Target, a KEOPS complex subunit from Nitrososphaerota: MSLEGQPVESEAELRMRFESELTAELVMKALQPDNEPLPSGLHITVKRAGSTLIFKVRSKRPIMSLLATLDDIISSTILVLRAAKAVERPSSPEG

Starting antibody Fv, with heavy (HC) and light (LC) chains each numbered sequentially: VH: QITLKESGPTLVKPTQTLTLTCTFSGFSLNTLFFRASWIRQPPGKALEWLASIILLDLKEYNPSLKSRLTVTKDTSKNQVVLTMTNMDPVDTATYYCAREFQGHFYYWGQGTLVTVSS VL: DIQMTQSPSSLSTSVGDRVTITCRASQDINLGLAWYQQKPGKAPKLLIYDAYYLESGVASRFSGSGSGTDFTFTISSLQPEDVATYFCQQASSSPSTFGQGTKLEIK

Here is the predicted structure of the unmutated complex.
């Protein structure tokens, strides 16, 4: 009997602390994780507690799919933060 | 209810540029895992992936066709647009838009047949 | 590009029979293989992802197996509504590529 690829029920929690409540709120609004029509077997919610975002991921998909989902959340957060800093400190203001 | 619908011309002359639009209903394009793809199928032949667009306008193109393809997203209209230049009769195919998750296409539009002939 | 080769190209069999379709990848794709059903004039429908997992709402008579380069799709007992063309797809390496299809008919 192979354990690889068997469906499991799993849950993960990802907590990210930001430099401010405003930054956390910016990231949460930009990602809009509660609006995603996800494939079957995957559920993601987010809440903000001060300067911290708490993502809860429930999955009936393979464990590797859960890990890829967490990586996607982290990678997307990094992209949003980089875009936000570019707006706050533009390197070449337009006249 | 989530739907995807392809729209655009059904007949194109050789050398012309094809523009296809995929309109999404039932969800917003501004989401964490938004991945949309264009895939085509010549009559009686295998499917061929063309392009994908991901969060924050990240784009991927089939290397064999990337010089001819542009994919863009218009979030105000909930649309993804494919442009393919220099059309040729071998490009005659049904063109699909699809939702992609972790490499597989779990939701498809109905498809639109594009015929390229003089 | 990873080439996907399906066998057979067509198959005609009876209701209730076991159907087996194979797909071979030109290089190791681990478990990155999906199976789709496509009826005439319709878009493909995802049946199986990551070689083994049934998509939600897919009948249990469908199954998949294999890893690496050799994969098998099985219908345990063919039903009239299963008449379609079936495709494999590798999702391990860009560009994603598809098998040429197997047309399944009932005698």
């Amino acid at each position: 009997m192979s354990l690889e690829g068997q469906p499991v029920e799993s849950e993960a929690e990802l907590r990210m602390r930001f430099e401010s409540e405003l930054t956390a709120e910016l990231v949460m609004k930009a990602l809009q994780p509660d609006n995603e029509p996800l494939p079957s077997g995957l559920h993601i919610t987010v809440k903000r507690a001060g300067s911290t975002l708490i993502f809860k991921v429930r999955s009936k998909r393979p464990i590797m799919s859960l890990l890829a989902t967490l990586d996607d959340i982290i990678s997307s957060t990094i992209l949003v933060l980089r875009a936000a800093k570019a707006v706050e400190r533009p390197s070449s203001p337009e006249g | 209810q989530i739907t995807l619908k392809e729209s655009g011309p059904t007949l194109v002359k050789p050398t012309q540029t094809l523009t296809l639009t995929c309109t999404f209903s039932g969800f917003s394009l501004n989401t964490l895992f938004f991945r949309a793809s264009w895939i085509r199928q010549p009559p009686g032949k295998a499917l061929e992936w063309l392009a994908s667009i991901i969060l924050l306008d990240l784009k991927e193109y089939n290397p064999s066709l990337k010089s001819r393809l542009t994919v863009t997203k218009d979030t105000s209209k909930n649309q993804v647009v494919l442009t393919m230049t220099n059309m040729d009769p071998v490009d005659t195919a049904t063109y699909y838009c699809a939702r992609e998750f972790q490499g597989h296409f779990y939701y498809w539009g109905q498809g639109t047949l594009v015929t390229v002939s003089s | 590009d990873i080439q996907m080769t399906q066998s057979p190209s067509s198959l005609s069999t009876s209701v209730g029979d076991r159907v087996t379709i194979t797909c071979r990848a030109s290089q190791d794709i681990n478990l990155g293989l999906a199976w789709y059903q496509q009826k005439p004039g319709k878009a493909p429908k995802l049946l199986i992802y990551d070689a083994y997992y049934l998509e939600s709402g897919v009948a249990s008579r469908f199954s998949g197996s294999g890893s690496g380069t050799d994969f098998t799709f099985t219908i345990s007992s063919l039903q009239p509504e299963d008449v379609a063309t079936y495709f494999c797809q590798q999702a391990s390496s860009s560009p994603s590529t598809f098998g040429q299809g197997t047309k399944l008919e009932i005698k």

Every structure and binding effect described here is computed, not measured.

## Mutant 1

What do HC L58R / LC Y53G do to the starting design, our first baseline?

Prediction: The mutant ranks about level, so the baseline stays. HC R58 lies against target L79 as leucine did, probably using its hydrocarbon stem. LC G53 gives up the tyrosine's contact with target P62, at no evident net cost.

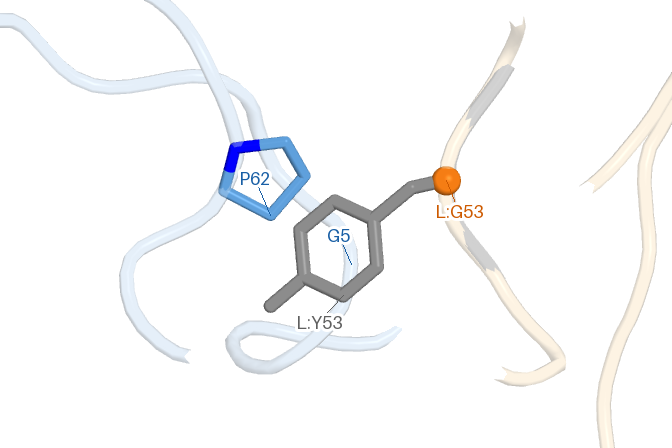
LC Y53G near target G5 and P62, with the old binder overlaid on the new pose (old side chain gray, new orange, target blue). In every panel, a dashed line is a polar contact in that particular model; the text follows the consensus of the predictions, so the two can differ.

## Mutant 2

How does CDR-H3 respond to HC Q102Y/Y106I?

Prediction: This pair scores far below the baseline. HC Q102 had hydrogen bonds to target S65 and T69, while HC Y106 bonded to the target P37 backbone and rested on P39. The mutant cannot be placed reliably, and either change could be responsible.

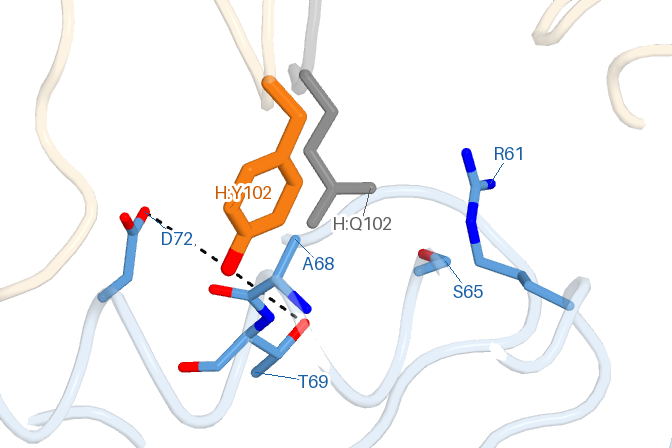
HC Q102Y with target S65, T69 and D72.

## Mutant 3

What happens with HC T31G/L55F, which shrinks one residue and enlarges another?

Prediction: It comes out far ahead and becomes the baseline. In CDR-H2, HC L55 touched only target S76, whereas phenylalanine also reaches A30, L31 and V80. HC G31 loses threonine's contact with target N35 and its hydrogen bond to E36. Covering more nonpolar helix surface plausibly explains the gain, though glycine's flexibility may contribute.

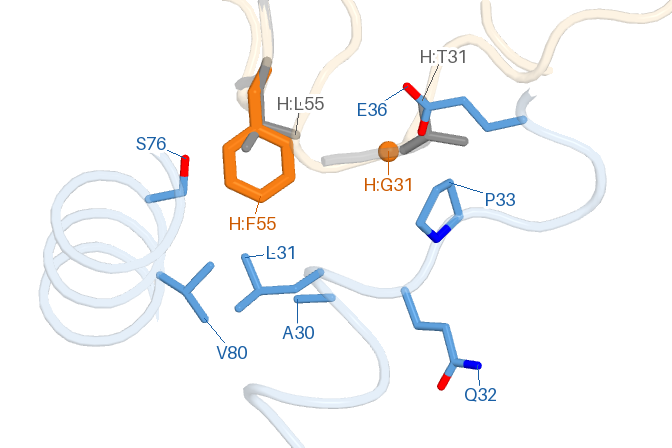
HC T31G/L55F with target A30, L31, E36, S76 and V80.

## Mutant 4

What if HC L32T/F101Y brings hydroxyl groups into the interface?

Prediction: The design falls far behind. HC T32 keeps the backbone hydrogen bond to target L31 but loses leucine's packing against I73. HC Y101 stays on target P39 and L42, trading contact with R61 for a hydrogen bond to T69. Burying polar groups here may cost more than the new contacts repay.

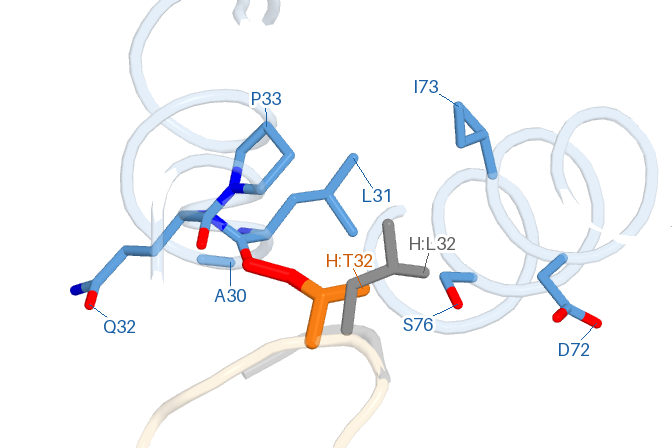
HC L32T with target L31, I73 and S76.

## Mutant 5

Where does HC L56F/Q102V land?

Prediction: Far below the baseline. No dependable binding arrangement emerges. HC L56 had rested on target L79 and V80, and valine cannot make the side-chain hydrogen bonds of HC Q102 to target S65 and T69. As in mutant 2, losing glutamine is a suspect, but is not tested alone.

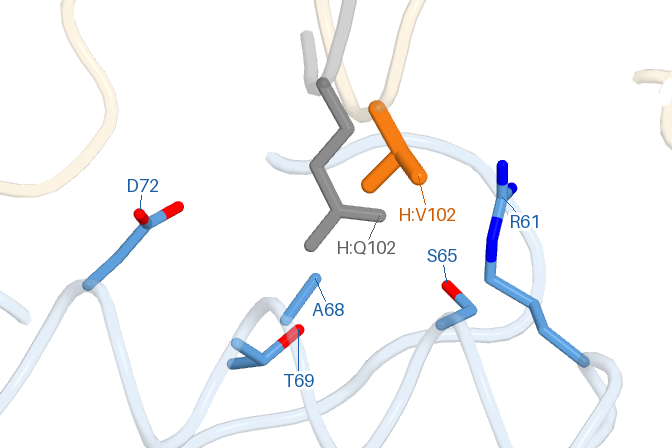
HC Q102V with target S65, A68 and T69.

## Mutant 6

How do the beta-branched side chains of HC L32V/Q102I fare?

Prediction: They rank far lower, and the antibody's position is uncertain. Valine is shorter than the leucine that spanned target L31 and I73, and isoleucine lacks glutamine's hydrogen-bonding amide. Both losses could matter.

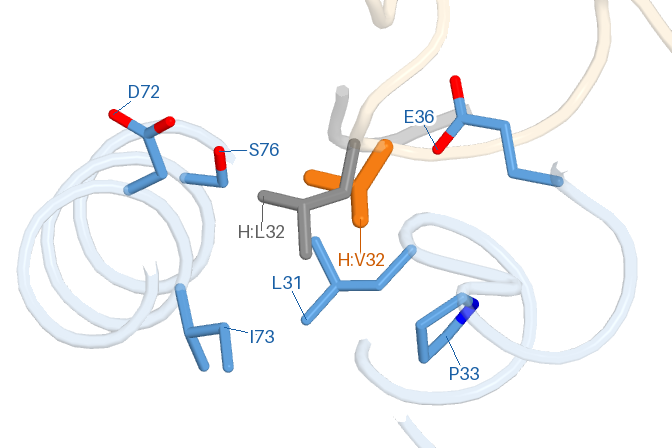
HC L32V with target L31, I73 and S76.

## Mutant 7

What follows when HC F33K/F101L replaces two aromatic rings?

Prediction: The mutant trails by a wide margin, with no trustworthy pose. HC F33 had nestled among target L38, I44 and T69, and HC F101 against P39, L42 and R61. A charge in the first site and a smaller side chain in the second probably suit these largely nonpolar surroundings poorly.

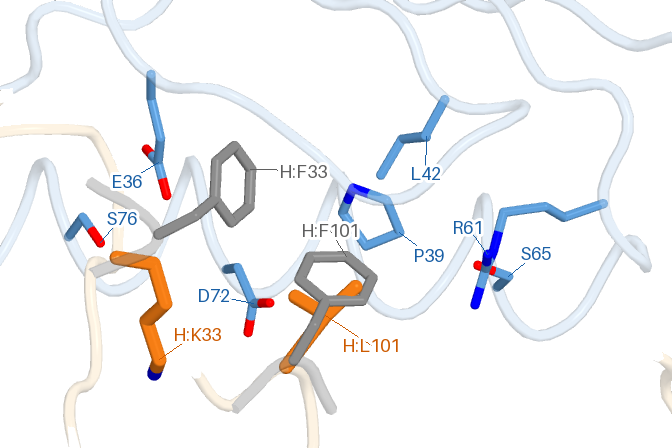
HC F33K/F101L with target E36, P39, L42 and D72.

## Mutant 8

What is the effect of HC I54K / LC Y53M?

Prediction: The pair ranks higher and is carried forward. HC position 54 makes no lasting target contact before or after. LC M53 takes over tyrosine's contact with target P62, which LC Y52 now also meets, and HC F33 gains contact with target D72. The benefit may be indirect, and neither change can be credited alone.

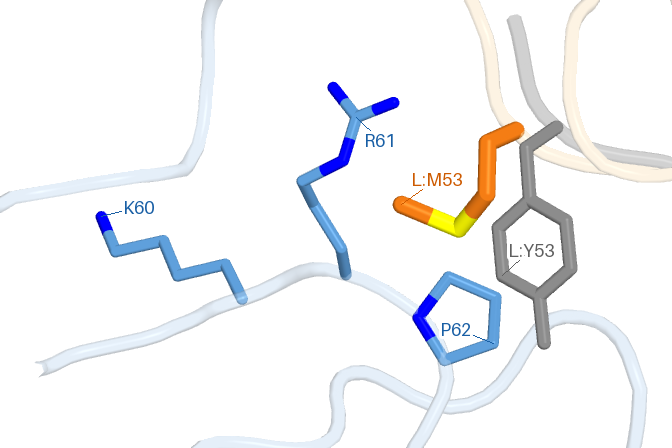
LC Y53M with target K60, R61 and P62.

## Mutant 9

How does HC L32Y / LC Y52H compare with this new baseline?

Prediction: It comes out far behind. HC Y32 still touches target L31 and I73, but the backbone hydrogen bond to L31 disappears, and HC F55 loses target A30. The bulky ring may displace the loop. Meanwhile, LC H52 only grazes target E4, where tyrosine covered E4, G5 and P62.

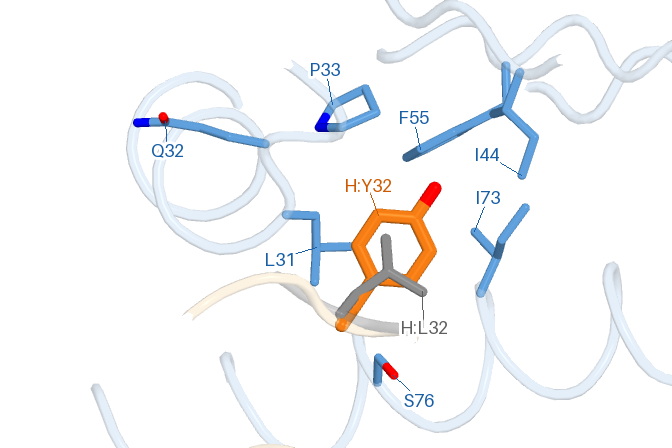
HC L32Y with target L31, I73 and S76.

## Mutant 10

What about the neighboring changes HC L32V/F33Y?

Prediction: Together they score far below the baseline. HC V32 loses target I73 and the backbone bond to target L31. HC Y33 keeps target L38, I44 and I73 but loses T69 and D72. Both changes are chemically modest, suggesting that this part of CDR-H1 needs a close fit.

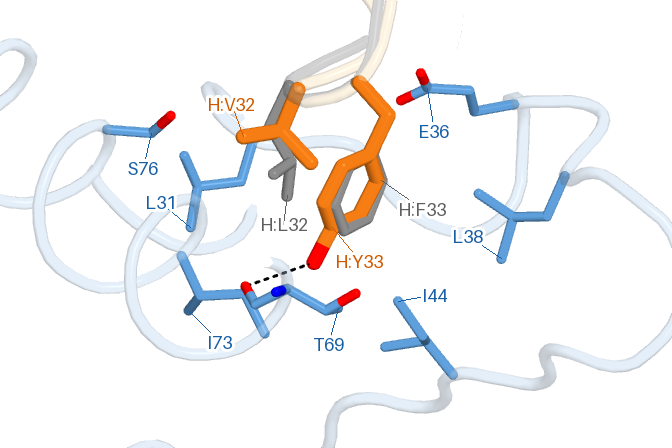
HC L32V/F33Y with target L31, L38, I44, T69 and I73.

## Mutant 11

What comes of adding rings with HC S28H/L56Y?

Prediction: The result is roughly a tie, and neither change is kept. HC H28 meets target N35 as serine did. HC Y56 retains target L79 and V80 and extends to A83, while HC N30 gains a hydrogen bond to target Q32. Extra contacts need not improve predicted binding.

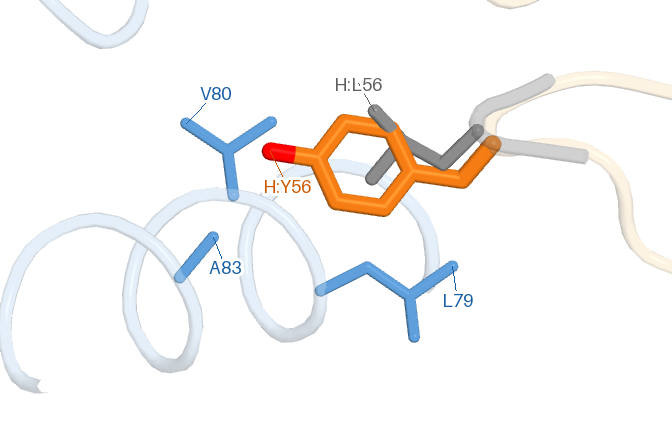
HC L56Y with target L79, V80 and A83.

## Mutant 12

What if HC G31T/F55L restores two starting residues?

Prediction: The design ranks lower. HC T31 regains its hydrogen bond to target E36, but HC L55 withdraws from target A30, L31 and V80, keeping only S76. This agrees with mutant 3, again without separating the two changes.

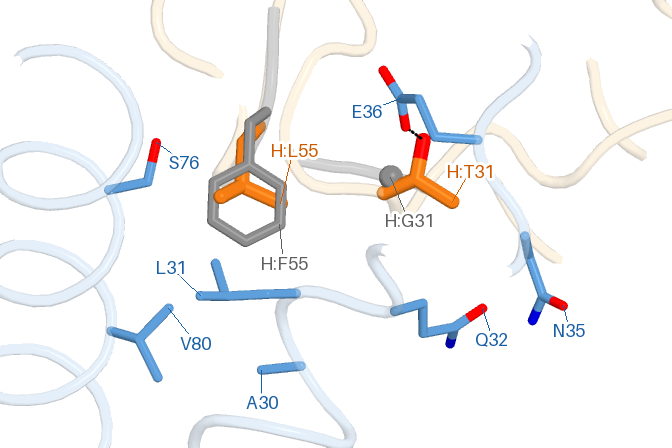
HC G31T/F55L with target A30, L31, E36, S76 and V80.

## Mutant 13

How does CDR-L2 take to LC D50L/M53L?

Prediction: This mutant comes out behind. Both leucines still touch target P62, but LC Y52 no longer does. That loss may matter, though the contacts offer little further explanation.

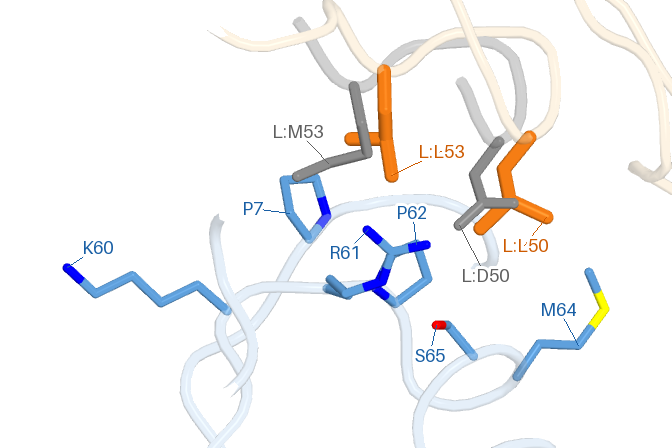
LC D50L/M53L with target R61, P62 and S65.

## Mutant 14

Where does HC N30T / LC D50R, which includes a charge reversal, rank?

Prediction: About even with the baseline, which is retained. HC T30 hydrogen-bonds to target Q32, which asparagine only brushed, and LC R50 stays against target P62. A negative charge at LC position 50 therefore seems dispensable, unless the two changes offset each other.

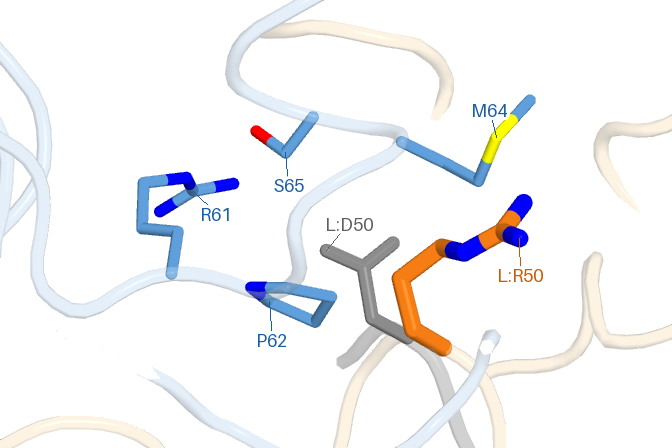
LC D50R with target R61, P62 and S65.

## Mutant 15

What happens when HC Y106F / LC S96L removes two hydroxyl groups?

Prediction: The mutant scores above the baseline and replaces it. HC F106 remains on target P39, and LC position 96 has no persistent target contact in either form. Elsewhere, HC F101 exchanges target R61 for L38, and HC Q102 trades its hydrogen bonds to target S65 for bonds to R61 and D72. The pair may help by reseating CDR-H3.

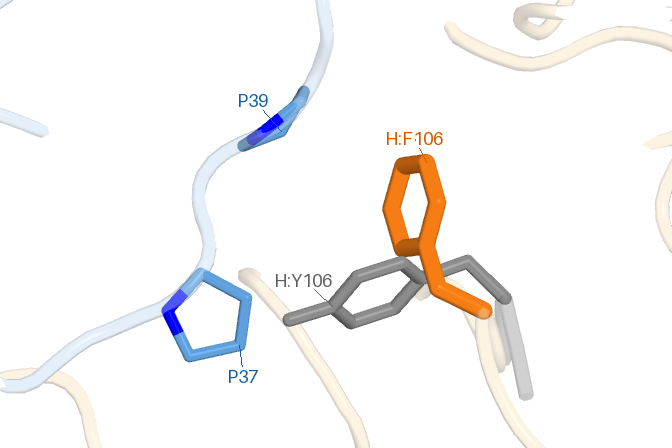
HC Y106F with target P37 and P39.

## Mutant 16

What does HC L32V/R35H do?

Prediction: It ranks lower and is set aside. HC V32 loses packing against target P33, I73 and S76, along with the backbone bond to L31. HC H35 drops arginine's salt bridge to target D72, presumably because histidine is shorter and mostly uncharged. Either loss could explain the decline.

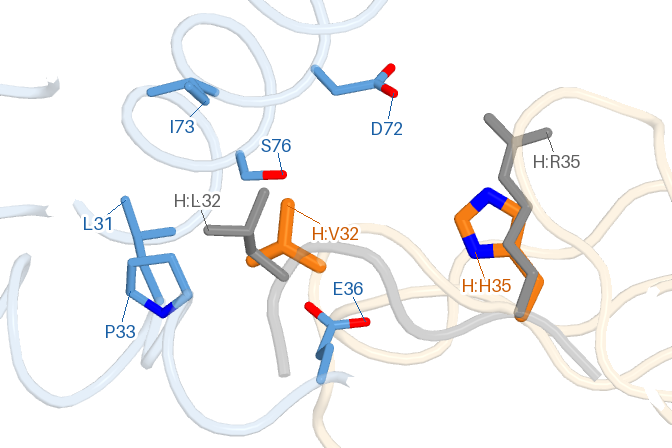
HC L32V/R35H with target L31, D72 and I73.

## What the target wants

The best design is mutant 15, which ranks far above the start in the prediction and carries HC T31G/I54K/L55F/Y106F and LC Y53M/S96L.

Its sequence: VH: QITLKESGPTLVKPTQTLTLTCTFSGFSLNGLFFRASWIRQPPGKALEWLASIKFLDLKEYNPSLKSRLTVTKDTSKNQVVLTMTNMDPVDTATYYCAREFQGHFFYWGQGTLVTVSS VL: DIQMTQSPSSLSTSVGDRVTITCRASQDINLGLAWYQQKPGKAPKLLIYDAYMLESGVASRFSGSGSGTDFTFTISSLQPEDVATYFCQQASSSPLTFGQGTKLEIK

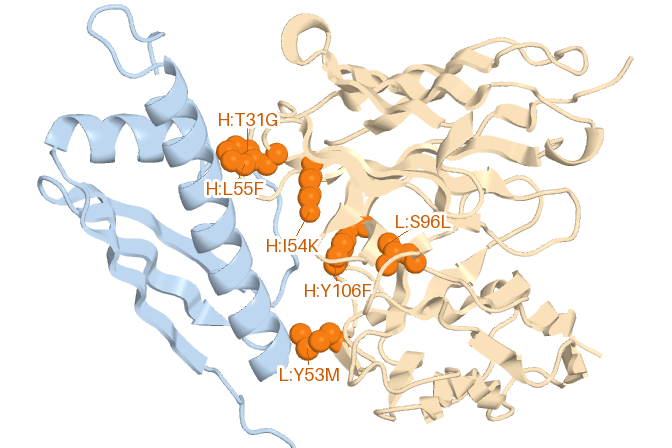
The final complex, with the target pale blue, the binder pale orange and side chains that differ from the start as orange spheres.

The predictions favor a closely fitted hydrophobic center. That means leucine at HC 32, against target L31 and I73 with its backbone hydrogen bond intact, and phenylalanine at HC 33, against target L38, I44 and I73. They also favor HC F55, paired with HC G31, to cover target A30, L31 and V80, and phenylalanines at HC 101 and 106 around target P39.

Polar partners complete the modelled interface: HC Q102 hydrogen-bonds to target R61, T69 and D72, while HC R35 and R99 form salt bridges with target D72 and E36, respectively. HC 28, 30, 56 and 58 and LC 50 and 53 each accept at least one alternative.

Because changes came in pairs, individual roles remain inferences. Still, the predictions argue against making HC L32 shorter, bulkier or polar, putting a charge or hydroxyl at HC 33, and exchanging HC Q102 for a hydrophobic or aromatic side chain.